# Designing an antibody Fv against archaeal prefoldin subunit beta

The target, prefoldin subunit beta from Archaea: MNDMSQEMQGKIMQFQQIQQQVQTIAQQKYQIDMQVTEIEKTLEELSKLKKGADIYKSVGTILVKNNDKDGLMKELEEKKETLGIRIKTLTNQEKTLREMHQNLQKELTEAFQKEKA

The starting Fv, numbered sequentially along each chain: VH: EVQLQESGPSLVKPSQTLSLTCSVTGDSVTDYAWSWIRKFPGNKLEYMGYIDYDGDAKYHPSLKSRISITRDTSKNQYYLQLNSVTTEDTATYYCASYALDVWGAGTTVTVSS VL: DIVLTQSPATLSVTPGDSVSLSCRASQSVGQLLHWYQQKSHESPRLLIKYADVLLSGIPSRFSGSGSGTDFTLSINSVETEDFGMYFCQQSRFYPKTFGGGTKLEIK

In silico complex, binder last:
């Protein structure tokens, strides 16, 4: 009775912790997806500008002319790739946590049914 | 107004190299980045790669060993070269802008003995 | 590579009908999903960028919705000029990939 009740309390706590971890991963994925969306929109805008077009970047309160449009495009493509790897990693972690959550839910349901009996 | 037109052979034998030209009019080929896309029989579209403002190219990973995208600024053209073709490379080939909002008319290439 | 699955493969309708075309991504592409129309013997034509942004010159009967993995192209009151192939395309992951297409045809 004591050991089974303590084990069930531990599983309930673990269930809640996994639920919080899934929510955190979902928030992180959303933030990264917003960054990637902005990068792709920026790449599209750059791709529509002629090579010689003036591009300004904000440095504090000052706009500084940037003449290296090709370098900026390469930098943004690399960052997009890096964020893509991060999203894939988070997606795999989320899948693992959801499987653990489902398994704990099953174990808790079975434990409650046995206690009733 | 930028216009794109593909040209090249309509028939290529297996194991040969497929070479296509995209002629750019209305603006300079060095003003923008440019893409190649192909459409297989059965309506499957595949992005092949692009060439950027400084002439560097990035390719689809599955094609990387046999594809080359280059340009010639004096002719206002960019090119696709696909080595060691097979019948599976039979497709309609399109040139397009990097953002895929301007497309050429397409050219159909058959790979057959 | 990200797989985009379009359904249905063929949609037969009468002009005046309203339709919805589906595109499902194998993993989230956020809002980086775009829609193209291709009529016989023509090149693809971009209709919608970023899931729901209608391009200039495209009729207002076209609209897009969705985010993540599930996307819809809607045509309110199909016109005879709308028949053809429709493709979705994602730009979130390299390489860019296209769906297998939906053929919109007259009933």
């Amino acid at each position: 009775m004591n050991d089974m009740s303590q084990e069930m309390q531990g599983k309930i706590m673990q269930f809640q912790q996994i639920q919080q971890q899934v929510q955190t991963i979902a928030q992180q994925k959303y933030q990264i997806d917003m960054q990637v969306t902005e990068i792709e929109k920026t790449l599209e805008e750059l791709s529509k500008l002629k090579k010689g077009a003036d591009i300004y970047k904000s440095v504090g309160t000052i706009l500084v002319k940037n003449n290296d449009k090709d370098g900026l495009m390469k930098e943004l493509e690399e960052k997009k790739e890096t964020l893509g790897i991060r999203i894939k990693t988070l997606t795999n972690q989320e899948k693992t946590l959801r499987e653990m959550h489902q398994n704990l839910q099953k174990e808790l349901t079975e434990a409650f049914q046995k206690e009733k009996a | 107004e930028v216009q794109l037109q593909e040209s090249g052979p309509s028939l290529v034998k297996p194991s040969q190299t497929l070479s296509l030209t995209c002629s750019v009019t209305g603006d300079s080929v060095t003003d923008y980045a440019w893409s190649w896309i192909r459409k297989f029989p059965g309506n499957k579209l595949e992005y092949m790669g692009y060439i950027d403002y400084d002439g560097d190219a990035k390719y689809h990973p599955s094609l990387k060993s046999r594809i080359s995208i280059t340009r010639d600024t004096s002719k206002n053209q960019y090119y696709l070269q696909l080595n060691s073709v097979t019948t599976e490379d039979t497709a309609t080939y399109y040139c397009a802008s990097y953002a895929l909002d301007v497309w050429g008319a397409g050219t159909t290439v058959t790979v057959s003995s | 590579d990200i797989v985009l699955t379009q359904s249905p493969a063929t949609l037969s309708v009468t002009p005046g009908d309203s339709v919805s075309l589906s595109c499902r991504a194998s993993q989230s592409v956020g809002q980086l999903l775009h829609w193209y129309q291709q009529k016989s013997h023509e090149s693809p034509r971009l209709l919608i960028k970023y899931a729901d942004v209608l391009l200039s010159g495209i009729p207002s009967r076209f609209s897009g919705s969705g985010s993540g993995t599930d996307f819809t192209l809607s045509i309110n009151s199909v016109e005879t000029e709308d028949f053809g192939m429709y493709f979705c395309q994602q730009s979130r992951f390299y390489p860019k990939t296209f769906g297998g297409g939906t053929k919109l045809e007259i009933k």

Every structure and binding effect described here was computed, not measured.

1. The first variant was heavy-chain Y53R+Y98G with light-chain L32P. Y53 hydrogen-bonded to the backbone of target L46 and L49, Y98 to target E77, and L32 rested against target V36, T37 and E40. This binder was predicted to fall far short of the starting design. It could not be placed reliably on the target, leaving the cause unclear.

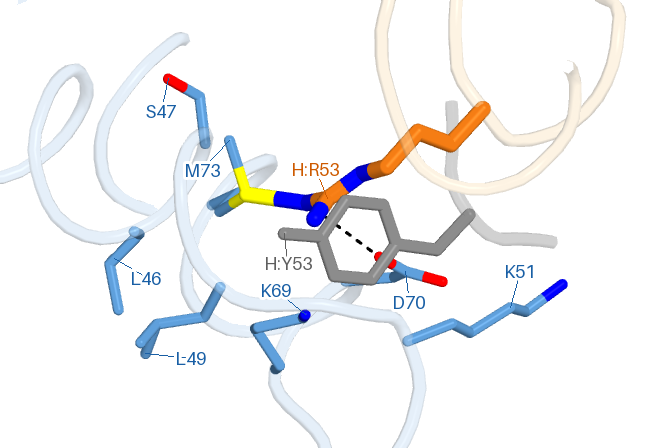
Heavy-chain Y53R near target L46, L49 and D70, with the old side chain in gray, the new one in orange and target residues in blue. Throughout, dashed lines are the polar contacts of just the one model drawn; only those that persist from model to model count as bonds in the text.

2. Next came heavy-chain D27L+D31N+Y98H. D27 formed a salt bridge with target K50, D31 lay against that same lysine, and Y98 touched target S47, M73 and E77. Our model estimated that binding fell sharply. No dependable pose emerged, though removing acids beside a lysine-rich loop was one plausible cost.

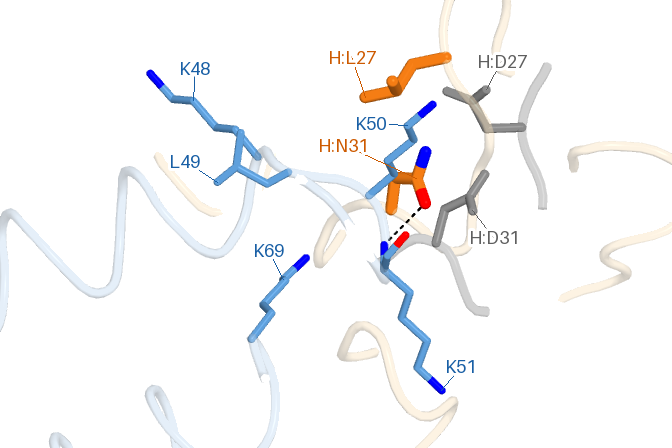
Heavy-chain D27L and D31N near target K50 and K51.

3. Heavy-chain Y98H+A99S was joined by light-chain L32F. Y98 and L32 were seated on the target's helices, while A99 only grazed target E44 and S47. Predicted binding deteriorated badly, and the pose was uncertain. Every variant so far had replaced Y98, hinting at its importance, but always alongside other mutations.

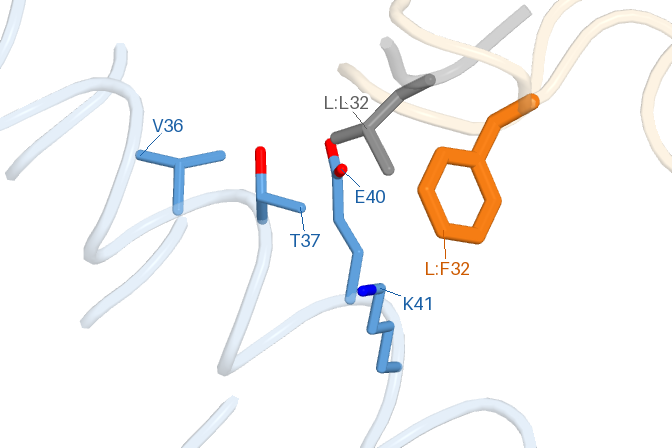
Light-chain L32F near target V36, T37 and E40.

4. This variant paired heavy-chain Y32I with light-chain S91H. Y32 lay along target K48, L49 and K50, and S91 touched target E40, its backbone hydrogen-bonding to target K80. The pair appeared to impair modelled binding. Without a trustworthy pose, neither the lost ring nor the added bulk could be blamed.

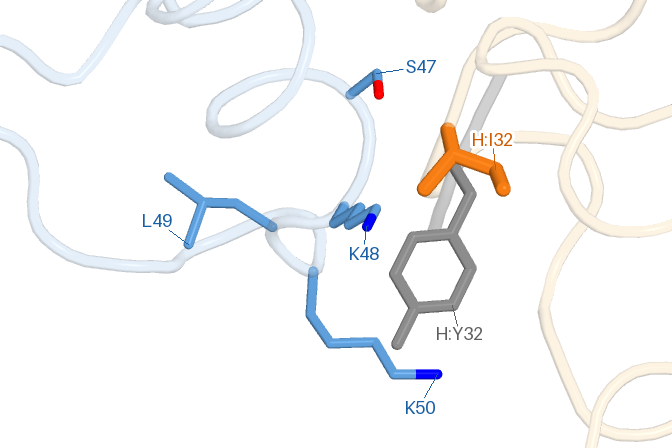
Heavy-chain Y32I near target K48, L49 and K50.

5. Light-chain L32F+Y50M changed neighbors along one target helix. L32 covered target V36, T37 and E40, while Y50 leaned on target K41 and hydrogen-bonded to target E44. With these mutations, the binder was expected to grip less well. Its placement was unresolved, but methionine has no hydroxyl to offer the target's E44.

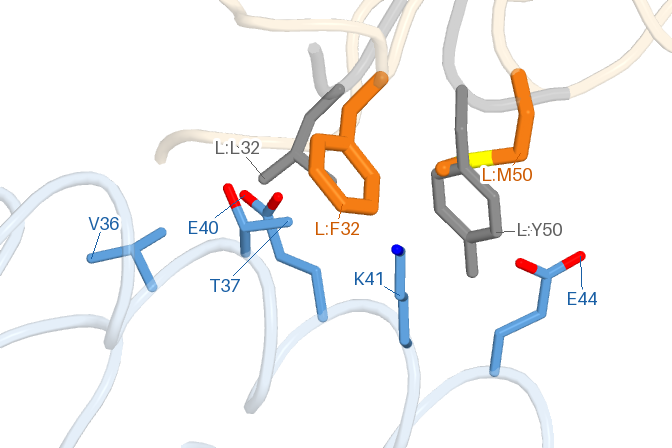
Light-chain L32F and Y50M near target E40, K41 and E44.

6. Heavy-chain D54R was combined with light-chain K49Y. D54 formed a salt bridge with target K74 but sat close to the like-charged target D70, and K49 paired with target E44. The variant was predicted to preserve affinity, and the starting sequence remained the working design. R54 only brushed target D70 and K74, and Y49 made no lasting contact. Perhaps relief from repulsion, plus a new hydrogen bond from the heavy-chain D31 backbone to target K69, offset the lost salt bridges.

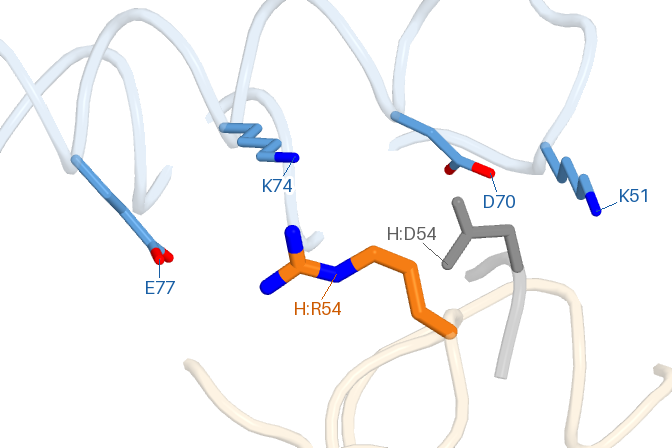
Heavy-chain D54R near target D70 and K74.

7. Heavy-chain Y32I+Y53F came with light-chain L32F. Y32 and Y53 both met the target's loop around L49, and L32 touched target V36, T37 and E40. In the prediction, this binder greatly underperformed the working design. No pose was convincing, though F53 lacked the hydroxyl that tyrosine could offer the target's backbone.

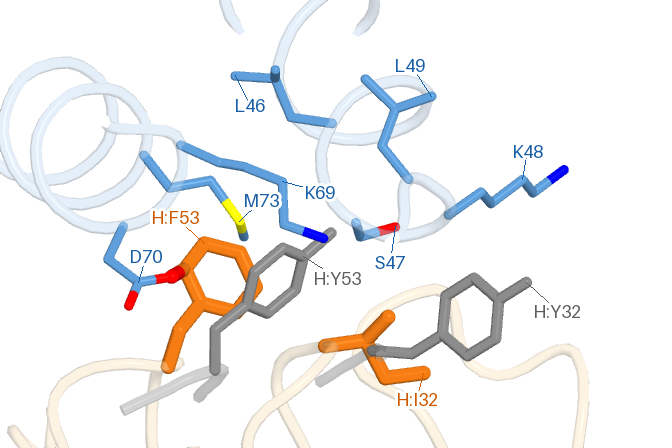
Heavy-chain Y32I and Y53F near target L46, K48 and L49.

8. Heavy-chain D27G with light-chain L32K replaced the acid paired with target K50 and the leucine beside target E40. Our model estimated that binding was greatly diminished, and it gave no reliable pose. Glycine could not keep the salt bridge, and the new lysine may have been repelled by nearby target K80.

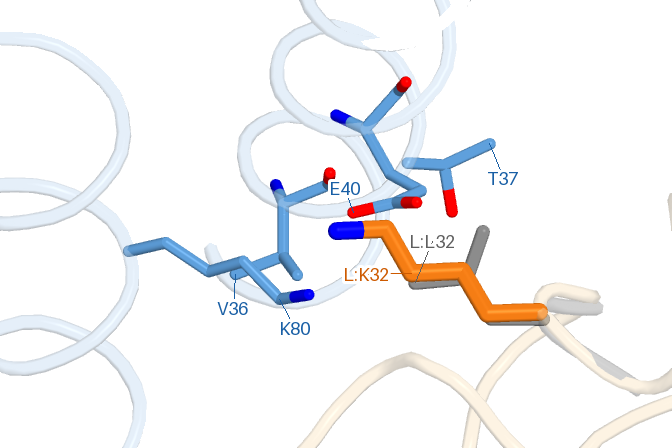
Light-chain L32K near target E40 and K80, with the variant laid onto the earlier design's pose.

9. Heavy-chain Y53R returned, now with light-chain F93Y. Y53 sat among target K51, K69, D70 and M73 while bonding to the backbone of target L46 and L49, and F93 skimmed target G84. Predicted binding improved greatly, and this became the working design. R53 kept those backbone bonds, added one to target S47, and formed a salt bridge with target D70. Arginine probably suited the site because it can donate hydrogen bonds to several carbonyls while pairing with an acid. Y93 touched target G84 and I87 only lightly, but the two mutations were not tested separately. The first variant's loss now seemed more likely to stem from its other mutations.

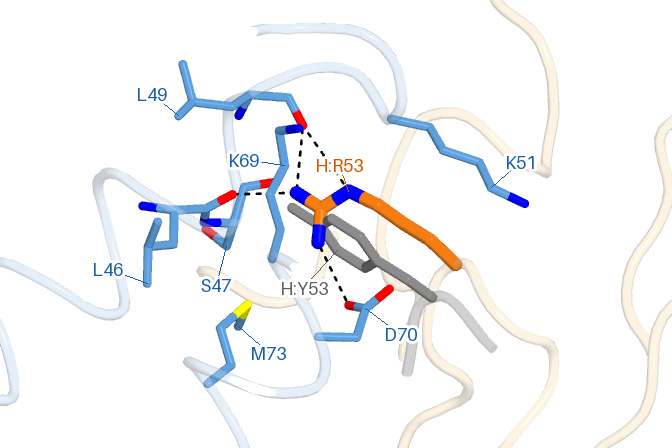
Heavy-chain Y53R near target L46, S47, L49 and D70.

10. Heavy-chain R53Y+L100M with light-chain Y93F undid both mutations and changed a leucine that had no stable target contact. R53 had been paired with target D70, and Y93 had grazed target G84 and I87. The combination appeared to weaken computed binding. F93 settled against target G84, I87 and K88, and M100 stayed clear of the target. Y53 lacked the D70 salt bridge and the S47 backbone bond, the likeliest explanation.

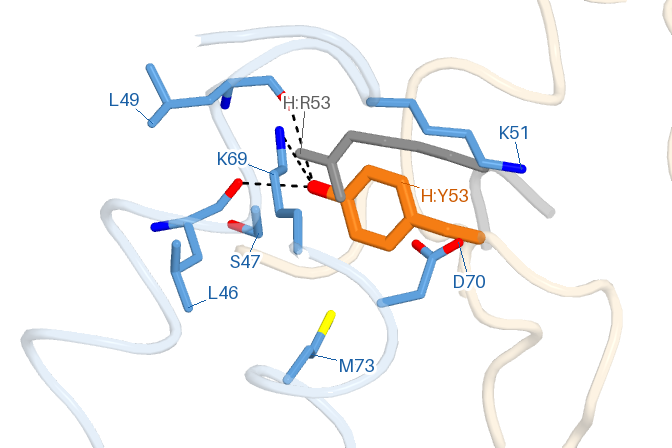
Heavy-chain R53Y near target S47, L49 and D70.

11. Heavy-chain D31S+A99Y was tried with light-chain Y50Q. D31 touched target K50 and K51, A99 brushed target E44, S47 and K48, and Y50 met target K41 and E44. The modelled grip was much worse. Q50 kept those contacts and Y99 reached target E44, but the pose shifted, and S31 and heavy-chain Y32 both lost target K50. The bulky Y99 may have pushed the binder off that loop, or S31 may have held it poorly.

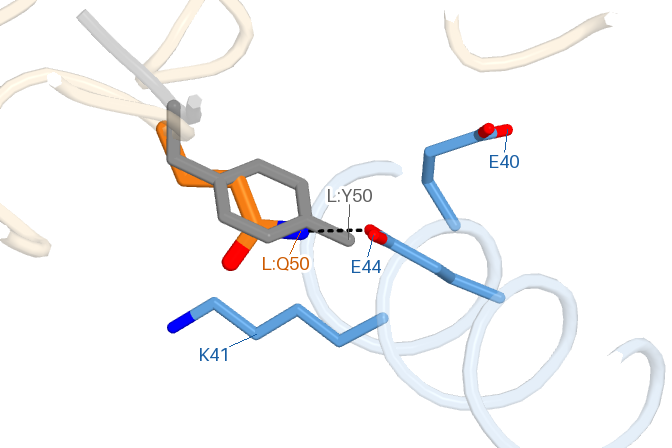
Light-chain Y50Q near target E40, K41 and E44.

12. Heavy-chain Y32M+R53Y accompanied light-chain S91L. Y32 and R53 held the target's loop around L49, and S91 hydrogen-bonded to target E40 and K80. The variant was predicted to lower affinity steeply. The binder moved, leaving M32 touching only target K50, Y53 only target K51, and L91 against target E44. Losing hydrogen bonds from both chains probably unseated it.

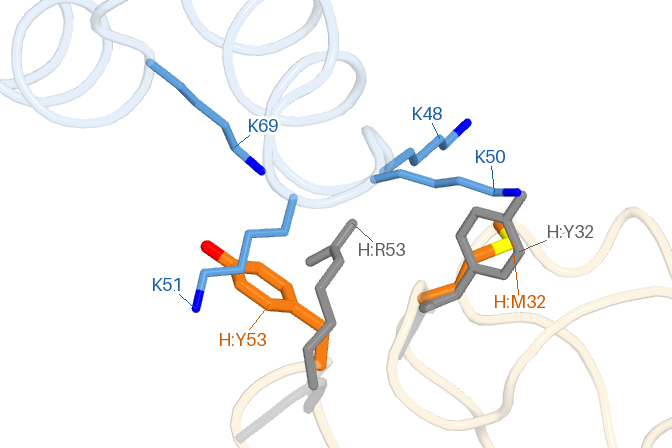
Heavy-chain Y32M and R53Y near target K50 and K51, with the old binder laid onto the new pose.

13. Heavy-chain T30W+D56W+D101W introduced three tryptophans. T30 lightly touched target K51, while D56 and D101 formed salt bridges with target K74 and K48, respectively. This binder was predicted to underperform the working design. Each ring lay against the corresponding lysine, and W101 hydrogen-bonded to target E44. However, both salt bridges vanished, as did the one from heavy-chain D27 to target K50. Aromatic contact seemed a poor exchange for charge pairing.

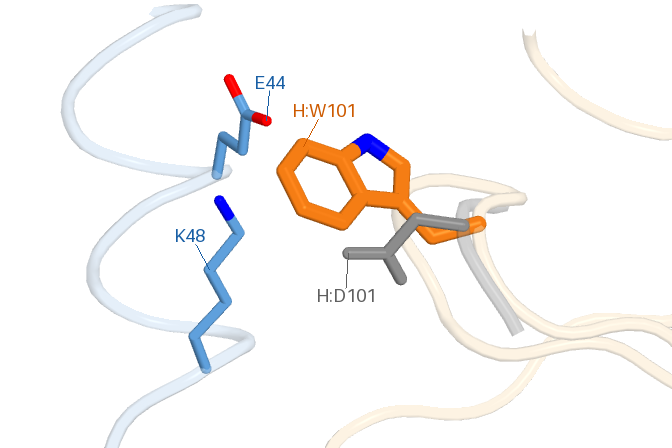
Heavy-chain D101W near target E44 and K48.

14. Heavy-chain D27S with light-chain R92K altered the partner of target K50 and an arginine resting on target V36. Our model estimated that binding declined. K92 kept the V36 contact and formed a salt bridge with target D33, but S27 lost touch with the target and heavy-chain D101 lost its salt bridge to target K48. The looser hold on these lysines may have outweighed the gain.

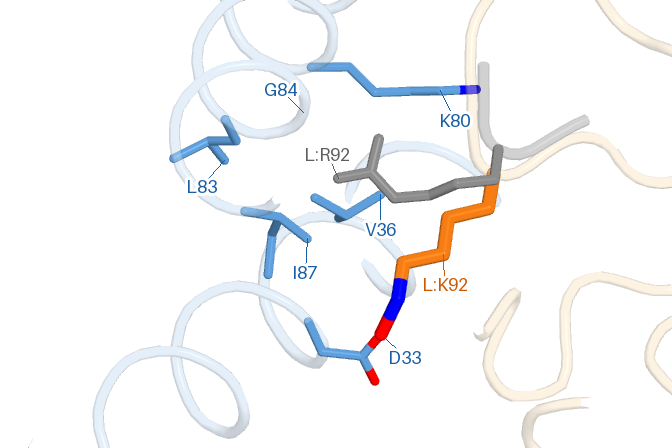
Light-chain R92K near target D33 and V36.

15. Heavy-chain A33V was combined with light-chain L32E+V53E. Neither A33 nor V53 made a lasting target contact, and L32 lay on target V36, T37 and E40. Predicted binding improved, and the variant became the working design. V33 reached the hydrophobic target M73, while E32 and E53 formed salt bridges with target K80 and K41, respectively. Together these contacts probably outweighed placing E32 near the like-charged target E40, though no single mutation could take the credit.

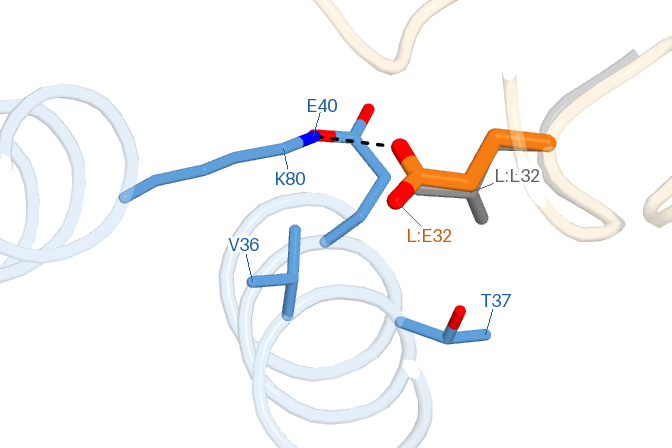
Light-chain L32E near target T37, E40 and K80.

16. Heavy-chain D31S+R53Y came with light-chain R92D. D31 touched target K50 and K51, R53 paired with target D70, and R92 by now paired with target D33. The mutations appeared to impair computed binding severely. The pose was too uncertain to read, but tyrosine could not keep the D70 salt bridge, and D92 would have put an acid near the target's acidic D33.

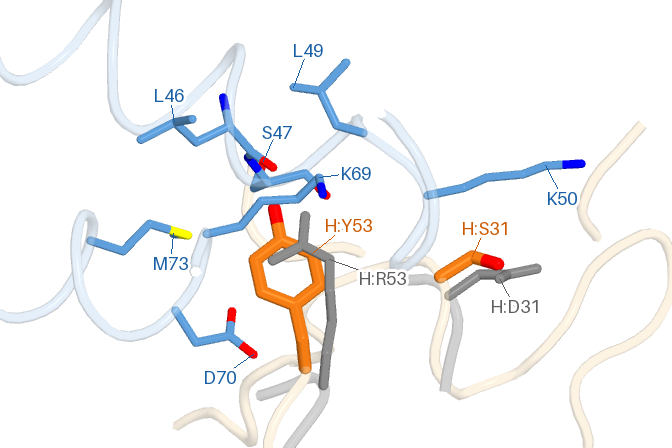
Heavy-chain D31S and R53Y near target K50 and D70, with the variant laid onto the earlier design's pose.

17. Heavy-chain Y32W was paired with light-chain Y50E. Y32 lay along target K48, L49 and K50, while Y50 covered target E40 and K41 and hydrogen-bonded to target E44. The binder was expected to grip far less well. W32 retained the loop contacts, but E50 lost the tyrosine's contacts and faced the like-charged target E44. Light-chain E32 also lost its salt bridge to target K80. E50 therefore seemed the likelier cause.

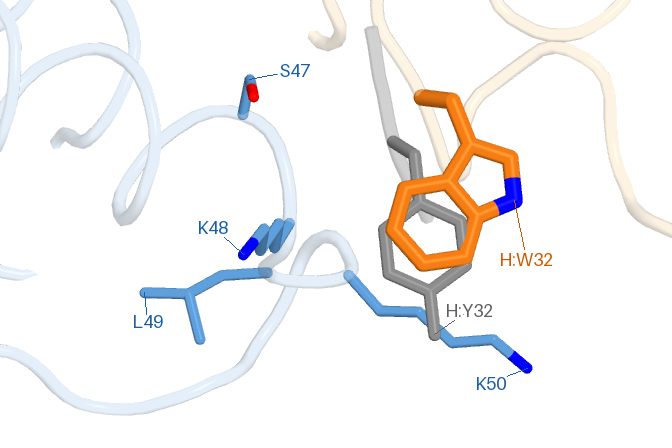
Heavy-chain Y32W near target K48, L49 and K50.

The best design was variant 15, carrying heavy-chain A33V+Y53R and light-chain L32E+V53E+F93Y. It was predicted to bind far better than the start, with a confidently modelled interface.

Its sequence: VH: EVQLQESGPSLVKPSQTLSLTCSVTGDSVTDYVWSWIRKFPGNKLEYMGYIDRDGDAKYHPSLKSRISITRDTSKNQYYLQLNSVTTEDTATYYCASYALDVWGAGTTVTVSS VL: DIVLTQSPATLSVTPGDSVSLSCRASQSVGQELHWYQQKSHESPRLLIKYADELLSGIPSRFSGSGSGTDFTLSINSVETEDFGMYFCQQSRYYPKTFGGGTKLEIK

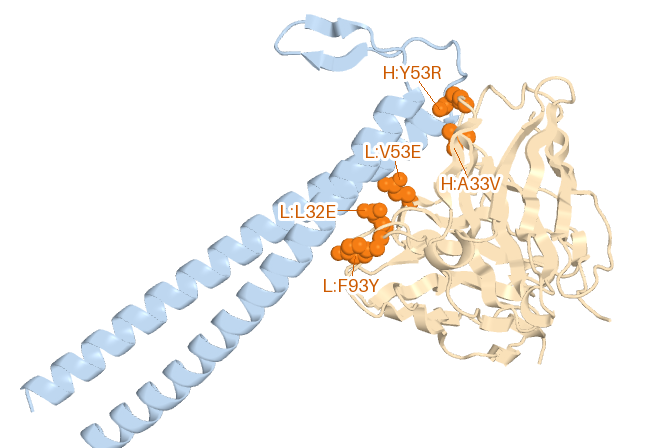
The final complex, with the target in pale blue, the binder in pale orange and side chains that differ from the start as orange spheres.

The predictions favored a binder that matched this target's charges position by position, although every mutation was judged in combination with others. On the heavy chain, they favored R53 for target D70 and the backbone of target L46, S47 and L49. Acidic D27, D56 and D101 met target K50, K74 and K48, respectively, while D31 and aromatic Y32 lined the target's loop. V33 and Y98 supplied nonpolar contact with target M73, and Y98 also hydrogen-bonded to target E77.

On the light chain, the favored design had acids at 32 and 53 for target K80 and K41, tyrosine at 50 for target E44, a small serine at 91, and a positive side chain at 92 for target D33.

The predictions disfavored combinations that replaced heavy-chain D27, Y32 or Y98, traded salt bridges for tryptophans, enlarged light-chain S91, or put acids at light-chain 50 or 92, where the target was already negatively charged.